Minibinder design against TsaE

The target was the tRNA threonylcarbamoyladenosine biosynthesis protein TsaE from Leptonema.

Target sequence: MNMVISNSETDTEKIANQFFNQELSQLPGAVLLLDGQLGAGKTAFVRTLGKAMGIVETVNSPTFNLLNQYRQNKSILYHYDLYRISELDLEELEFPDLWNNTIDGQFTIHAIEWWRRAADIKSSLPMFQIDLDFQPEENEMKRLIRISRI

Starting minibinder: PSKEERRKIIEEELEINQKRMEILRKQFKEIKEKIKNADGGDLKELKKELHNIRLEMIDTLAKIIKSKAELAQ

Structure prediction before any mutation:
């Protein structure tokens, strides 16, 4: 697995589009585990994927909603932020069942920010980890991005 | 509205959403029990209902978290 350097929002969008075209579009769906510090670009990365999926609604941060759902044609994007949710709430709501949710004939992406708040995420869908490492000392826009199939 | 009035509104919203969450938890348990006993046809419809209830619980939880954060300020 290789790190890719992004020096701009445009570079990050290119990386996200390449990932979609080369990997995700070949699959029935996927679970994406996003990791990175606040401001590292997790939501922007997901927003670009939403556009690539054909979603016309603007993808916004789910931090206070916990889950935003976007649907367009035969594509569904579930965008989660687990930062503010407790382990007890995760267990009670049985979030793992959400991450296995698919609908026949629909391309389904589960994009999970702050996924480490949940124990042992597992899914029958293909899973990827996406690490965005913010590098402000060199360039305020610089990120090191790694995409790994799990 | 004054700080005190805004705070009281938030407290009332929190109480409403906590009561709603109690109702949703009960419904969630009831549907899970039905799924345990269901056959193929009923199973699909019950799982869809469970999914919708879970979405309502997540929305309600988000409101509770927001209210608690506002009251902590």
């Amino acid at each position: 697995m290789n790190m890719v350097i992004s020096n701009s929002e445009t570079d990050t969008e290119k990386i996200a589009n390449q990932f979609f075209n080369q990997e995700l579009s070949q699959l029935p769906g996927a679970v994406l585990l996003l990791d990175g510090q606040l401001g590292a670009g997790k939501t922007a990365f997901v927003r670009t994927l939403g556009k690539a999926m054909g979603i016309v609604e603007t993808v916004n941060s789910p931090t206070f909603n916990l889950l935003n759902q976007y649907r367009q044609n035969k594509s569904i994007l579930y965008h989660y932020d687990l930062y503010r949710i407790s382990e007890l709430d995760l267990e009670e709501l049985e979030f793992p069942d959400l991450w296995n949710n698919t609908i026949d004939g629909q391309f389904t992406i589960h994009a999970i920010e702050w996924w480490r708040r949940a124990a042992d995420i597992k899914s029958s869908l293909p899973m990827f980890q996406i690490d965005l490492d913010f590098q402000p000392e060199e360039n305020e826009m610089k990120r090191l991005i790694r995409i790994s199939r799990i | 509205p004054s700080k005190e009035e805004r705070r009281k509104i938030i407290e009332e919203e929190l109480e409403i959403n906590q009561k709603r969450m109690e109702i949703l938890r009960k419904q969630f348990k009831e549907i899970k029990e039905k799924i345990k006993n269901a056959d193929g046809g009923d199973l699909k419809e019950l799982k869809k209902e469970l999914h919708n209830i879970r979405l309502e619980m997540i929305d309600t939880l988000a409101k509770i978290i927001k209210s608690k954060a506002e009251l902590a300020q």

All structures and binding effects described here were computational predictions, not measurements.

The first design made the change K32R in the binder's first helix, where Lys32 had lain against target Glu94 and formed a salt bridge with it. Its predicted effect on binding was essentially nothing, and the starting sequence remained the running best. Arg32 kept the salt bridge without the close packing, so either positive side chain seemed to serve.

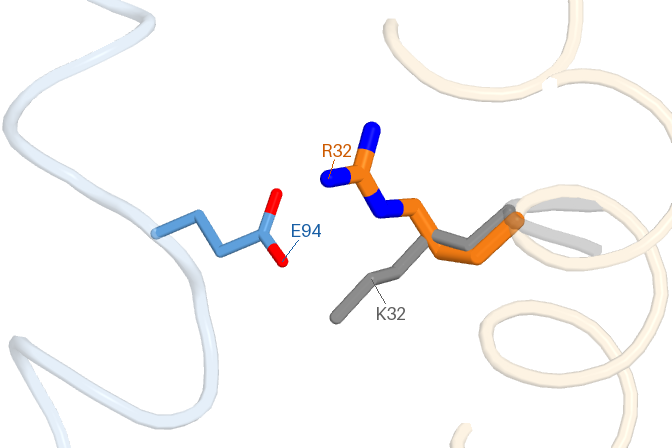
K32R beside target Glu94, with the old side chain in gray, the new one in orange and the target in blue. Here and below, any dashes link polar atoms that lie close in one sampled model; some don't hold up in repeat predictions, and the text doesn't count them.

F28Y changed a phenylalanine in the same helix that also rested on target Glu94. This appeared to leave predicted affinity where it was, so Phe28 stayed. Tyr28 added a hydrogen bond to Glu94, but binder Arg54 lost its salt bridge with target Asp97 and binder Ile58 lost touch with target Leu93. Gain and losses may have cancelled.

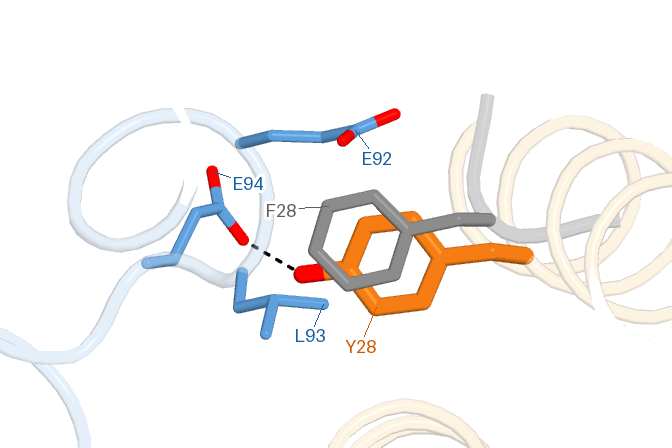
F28Y with target Glu92, Leu93 and Glu94.

K66H replaced a lysine in the second helix that had no lasting contact with the target. With it, the binder was expected to bind more tightly, and this became the running best. His66 only grazed target Phe64 and Arg84, while binder His51 settled against target Tyr78. Removing a positive charge near Arg84 may have helped, though such light contacts did not establish the cause.

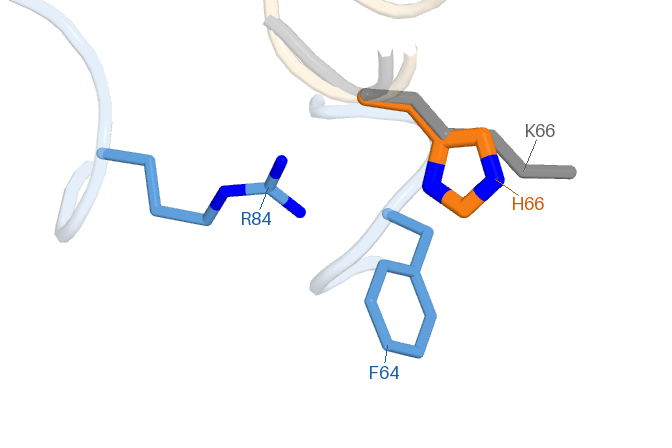
K66H with target Phe64 and Arg84.

R54K altered a second-helix arginine that had hydrogen-bonded to the backbone of target Leu93, packed against Leu93 and Leu98, and formed salt bridges with Glu94 and Asp97. Relative to the running best, it reduced predicted binding and was dropped. Lys54 held on to Asp97 and Leu98 and bonded to the Glu94 backbone, but lost the Glu94 salt bridge. Both it and binder Ile58 let go of Leu93. Arginine's broad guanidinium group probably bridged this patch in a way that lysine's single amine could not.

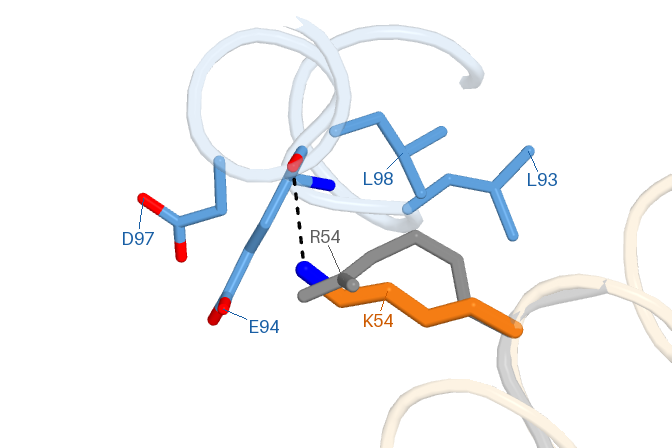
R54K with target Leu93, Glu94, Asp97 and Leu98.

The next design was F28W+E56A+A69E. Phe28 had leaned on target Glu94, whereas Glu56 and Ala69, in the second helix, had no steady contacts. The combination seemed to leave computed affinity higher, and all three changes entered the running best. Trp28 still lay on Glu94, Ala56 made no contact, and Glu69 formed a salt bridge with target Arg84. The larger ring, the new charge pair or one less acid near an acidic surface could each have helped, but this design could not separate them.

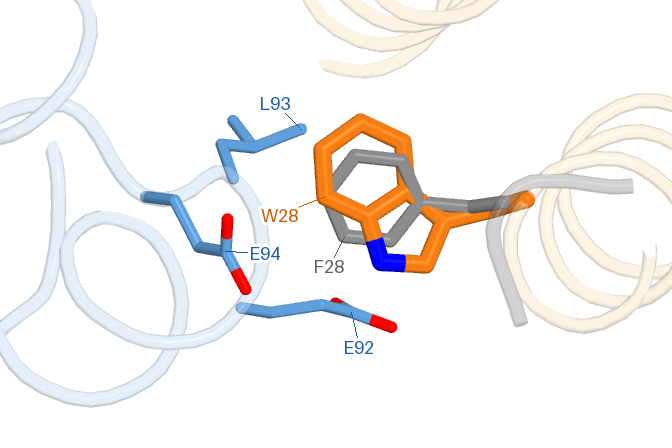
F28W with target Glu92, Leu93 and Glu94.

L50K changed a second-helix leucine that had not engaged the target. The binder was now expected to bind more tightly, and Lys50 was carried forward. It formed a salt bridge with target Glu94. Binder Trp28 also gained a hydrogen bond to the backbone of target Glu92 and packing against Leu93, and binder Ile65 regained a contact with target Leu66 lost in the previous design. A long, positive side chain likely suited the acidic loop residue and helped seat the neighboring tryptophan.

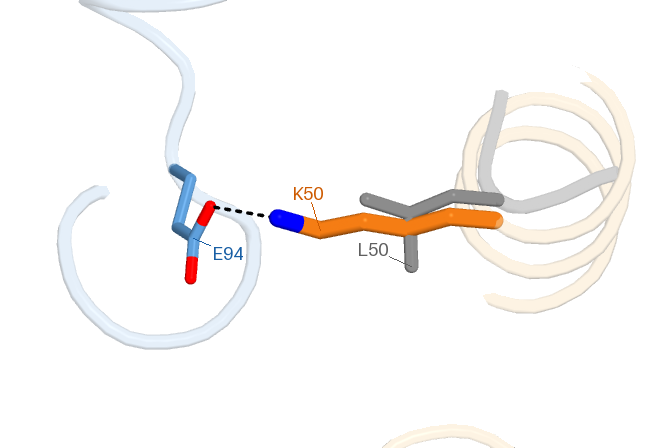
L50K with target Glu94.

S2T fell in the loop at the binder's N-terminus, where Ser2 had no target contact. It did essentially nothing to modelled binding and was not kept. Thr2 was likewise too distant for its extra methyl group to touch the target.

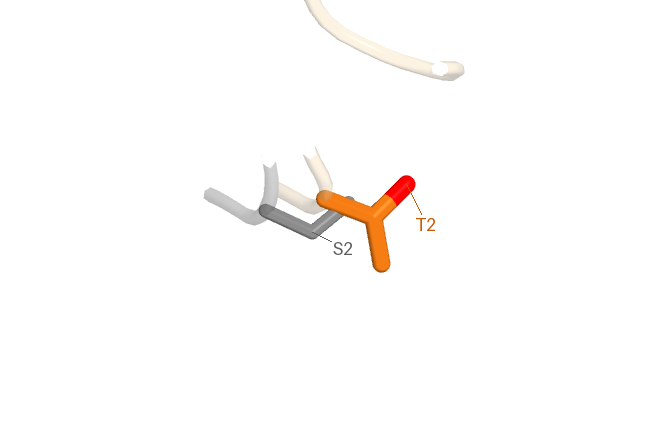
S2T, with no target residue close enough to draw.

E4A+E33A+A38S changed two glutamates in the first helix and an alanine in the loop after it, none in steady contact with the target. Predicted affinity appeared to stay where it was, as did the running best. The replacements made no contacts either, suggesting that these positions mattered little to recognition.

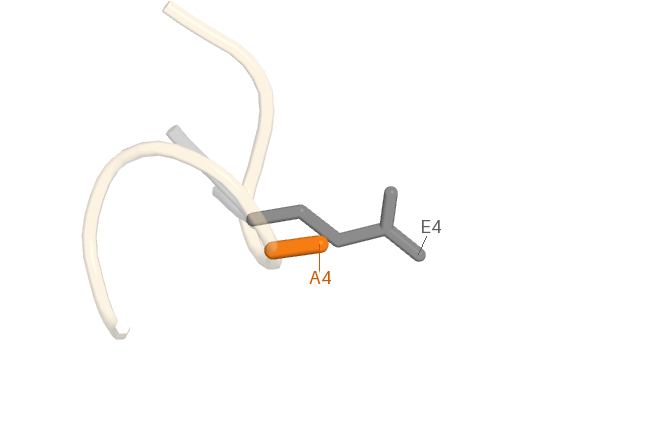
E4A, with no target residue within drawing range.

R54Y+M57L+I65E changed three residues along the second helix. Arg54 had bonded to the backbone of target Leu93, both it and Met57 had packed against that leucine, and Ile65 had rested on target Leu66 and Arg84. This binder was expected to bind far less tightly and was discarded. It could not be placed reliably on the target, so no new contacts could be read. Losing the arginine and putting a charge beside Leu66 were plausible causes, but no single change could be blamed.

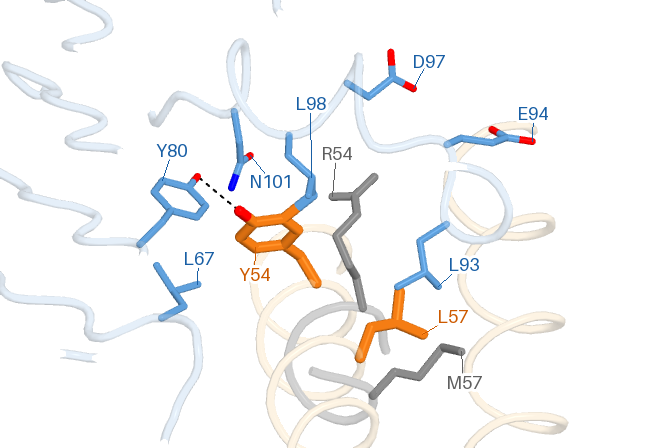
R54Y and M57L with target Leu67, Tyr80, Leu93, Glu94, Asp97, Leu98 and Asn101.

W28E replaced the tryptophan that covered target Leu93 and Glu94 and bonded to the Glu92 backbone. Relative to the running best, it sharply reduced predicted binding, so Trp28 stayed. The pose shifted, leaving Glu28 just brushing target Phe95. Binder Lys32 and Lys50 lost their salt bridges with Glu94, and binder Arg54 lost its bond to the Leu93 backbone. An acid in place of an aromatic ring probably both removed packing and repelled the target's glutamates.

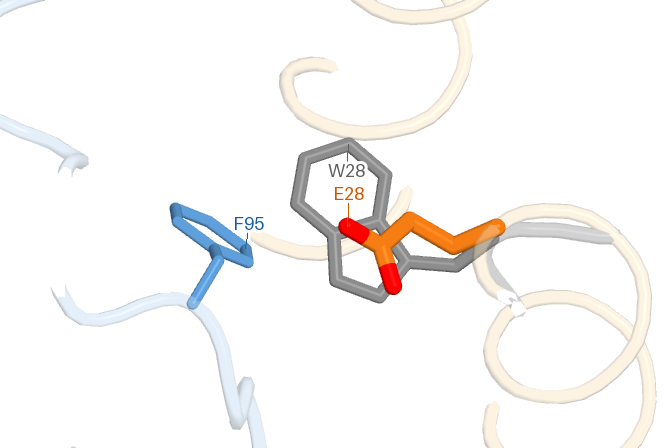
W28E with target Phe95, the old binder laid onto the new pose.

K50N changed the lysine paired with target Glu94. It seemed to leave computed affinity lower and was set aside. Asn50 made no steady contact, binder Trp28 lost its backbone hydrogen bond, and binder Arg54 came away from target Leu93. Like the original leucine, the short, neutral asparagine could not form the salt bridge, supporting the idea that a positive charge here steadied the surrounding contacts.

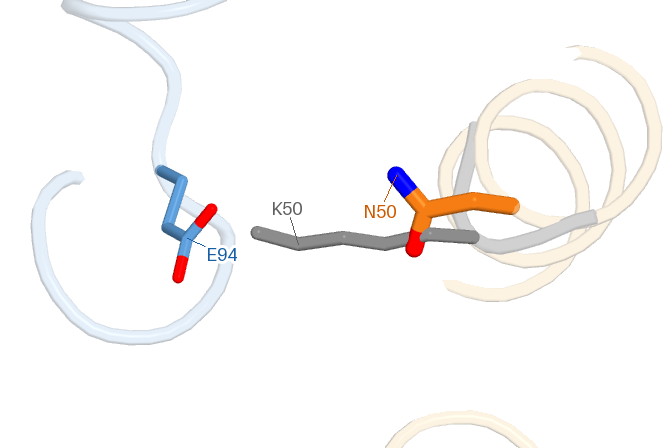
K50N with target Glu94.

E45A removed a second-helix glutamate that had no target partner. The binder was expected to bind just as tightly, and the running best stood. Ala45 also stayed clear of the target, so the charge at this position appeared unimportant.

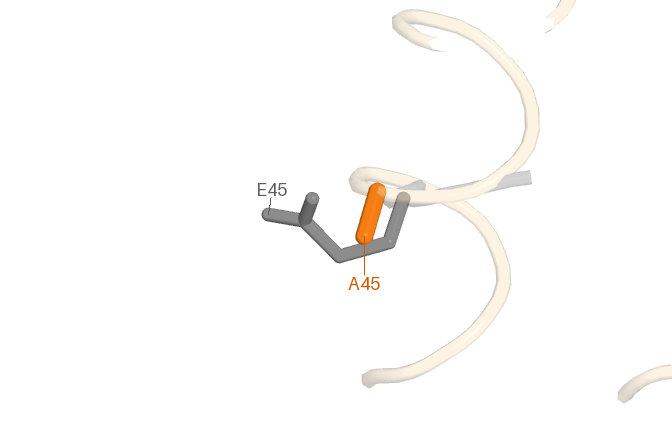
E45A, with no target residue near enough to show.

E69A reverted the glutamate that formed a salt bridge with target Arg84. Its effect on predicted binding was essentially nothing, and Glu69 remained in the running best. Ala69 only skimmed Arg84. A salt bridge at the edge of an interface competes with water, which may explain its small worth. The earlier gain from F28W+E56A+A69E therefore more likely came from the other changes, although Lys50 had been added since.

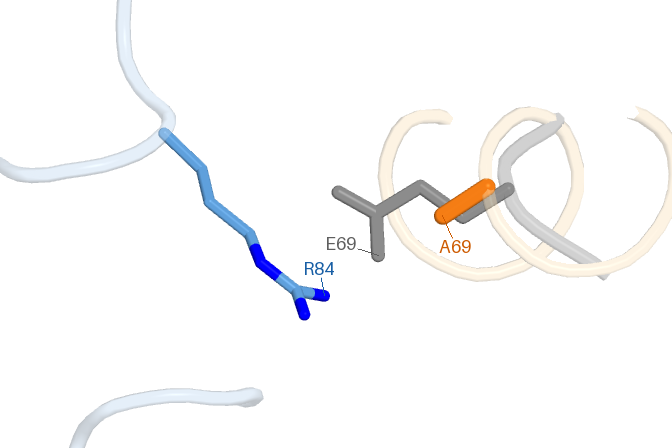
E69A with target Arg84.

I58F changed a second-helix isoleucine nestled against target Leu66, Leu67 and Phe95. It appeared to leave predicted affinity lower and was not adopted. Phe58 kept those neighbors and also reached target Ile85 and Leu93, but binder Leu61 and Ile65 both lost their packing against Leu66. The bulky ring may have propped the helix away from the hydrophobic patch, costing more than its added contacts returned.

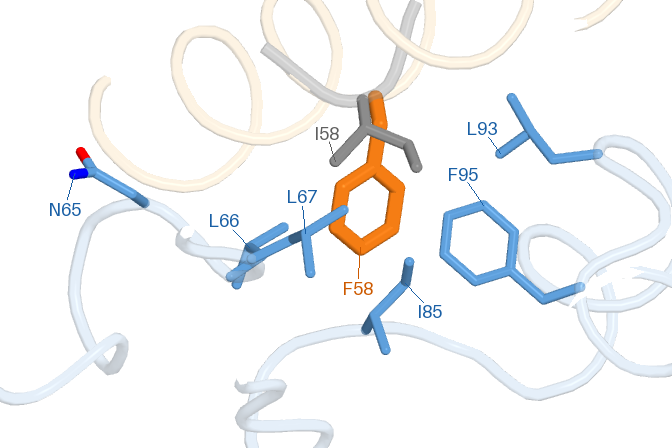
I58F with target Asn65, Leu66, Leu67, Ile85, Leu93 and Phe95.

In K50R+L61G+E69V, the old Lys50 and Glu69 had paired with target Glu94 and Arg84 respectively, and Leu61 had packed against target Leu66 and Asp89. The binder was expected to bind much less tightly, and none of the changes was kept. Arg50 preserved the salt bridge, Val69 hardly reached Arg84, Gly61 made no contact, and binder Arg54 stopped packing against target Leu93. L61G was the likeliest cause, since glycine leaves a gap and destabilizes helices, but it was not tested alone.

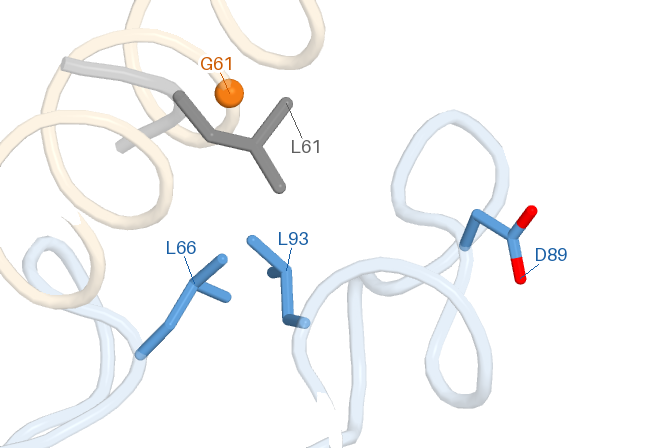
L61G with target Leu66, Asp89 and Leu93.

M57W replaced the methionine lying against target Leu93. Relative to the running best, it reduced modelled binding, so Met57 stayed. Trp57 touched both Leu93 and Glu92, and binder Ile58 regained Leu93, but binder Arg25 no longer packed against Glu92. The rigid indole may have crowded a spot that flexible methionine fitted comfortably.

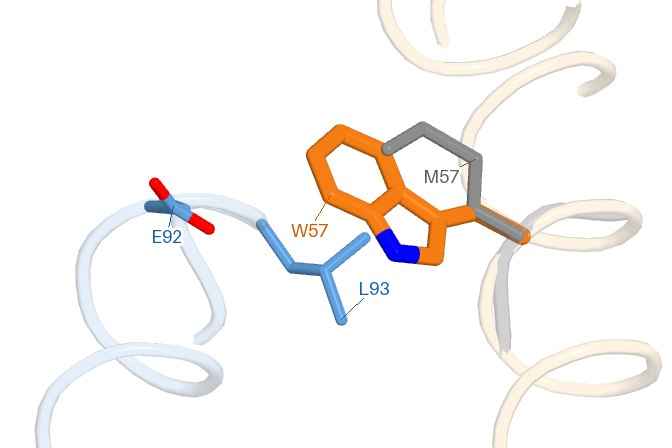
M57W with target Glu92 and Leu93.

The best design overall was the one that added L50K. It carried F28W+L50K+E56A+K66H+A69E and was predicted to bind far better than the starting minibinder, with a confidently modelled interface.

Final sequence: PSKEERRKIIEEELEINQKRMEILRKQWKEIKEKIKNADGGDLKELKKEKHNIRLAMIDTLAKIIHSKEELAQ

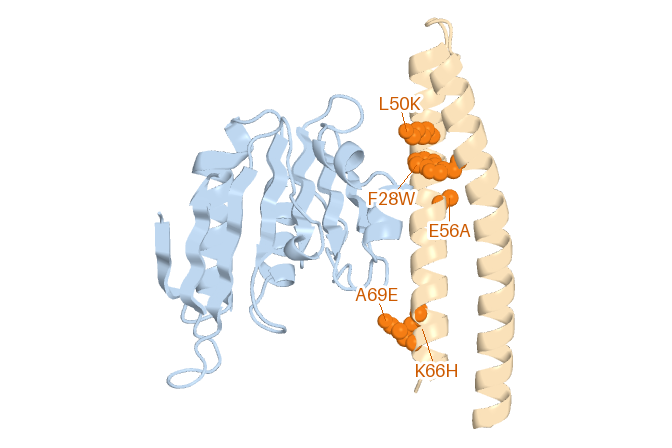
The whole final complex, with the target in pale blue, the binder in pale orange and side chains that differ from the start as orange spheres.

The predictions favored a binder that surrounded the target's Glu92, Leu93 and Glu94 with positive and aromatic side chains. On the binder, that meant a long positive residue at 50, arginine rather than lysine at 54, lysine or arginine at 32, and an aromatic ring at 28. Tryptophan there could both pack and donate a backbone hydrogen bond, though it was never compared with phenylalanine in isolation. Binder Arg25 paired with target Glu92 but was never varied.

The hydrophobic surface formed by target Leu66, Leu67, Leu93 and Phe95 was best met by moderately sized nonpolar side chains: binder Met57, Ile58, Leu61, Ala62 and Ile65. At the edges, histidine was favored over lysine at binder position 66, near target Phe64, while binder His51 lay against target Tyr78. The salt bridge from binder Glu69 was dispensable, and the changes tried at positions 2, 4, 33, 38 and 45 made no evident difference.

The predictions argued against an acid at binder position 28, a neutral residue such as leucine or asparagine at 50, and large rings at 57 or 58, even when these touched more of the target. Glycine at 61 and glutamate at 65 also looked unfavorable, although each was seen only alongside other changes.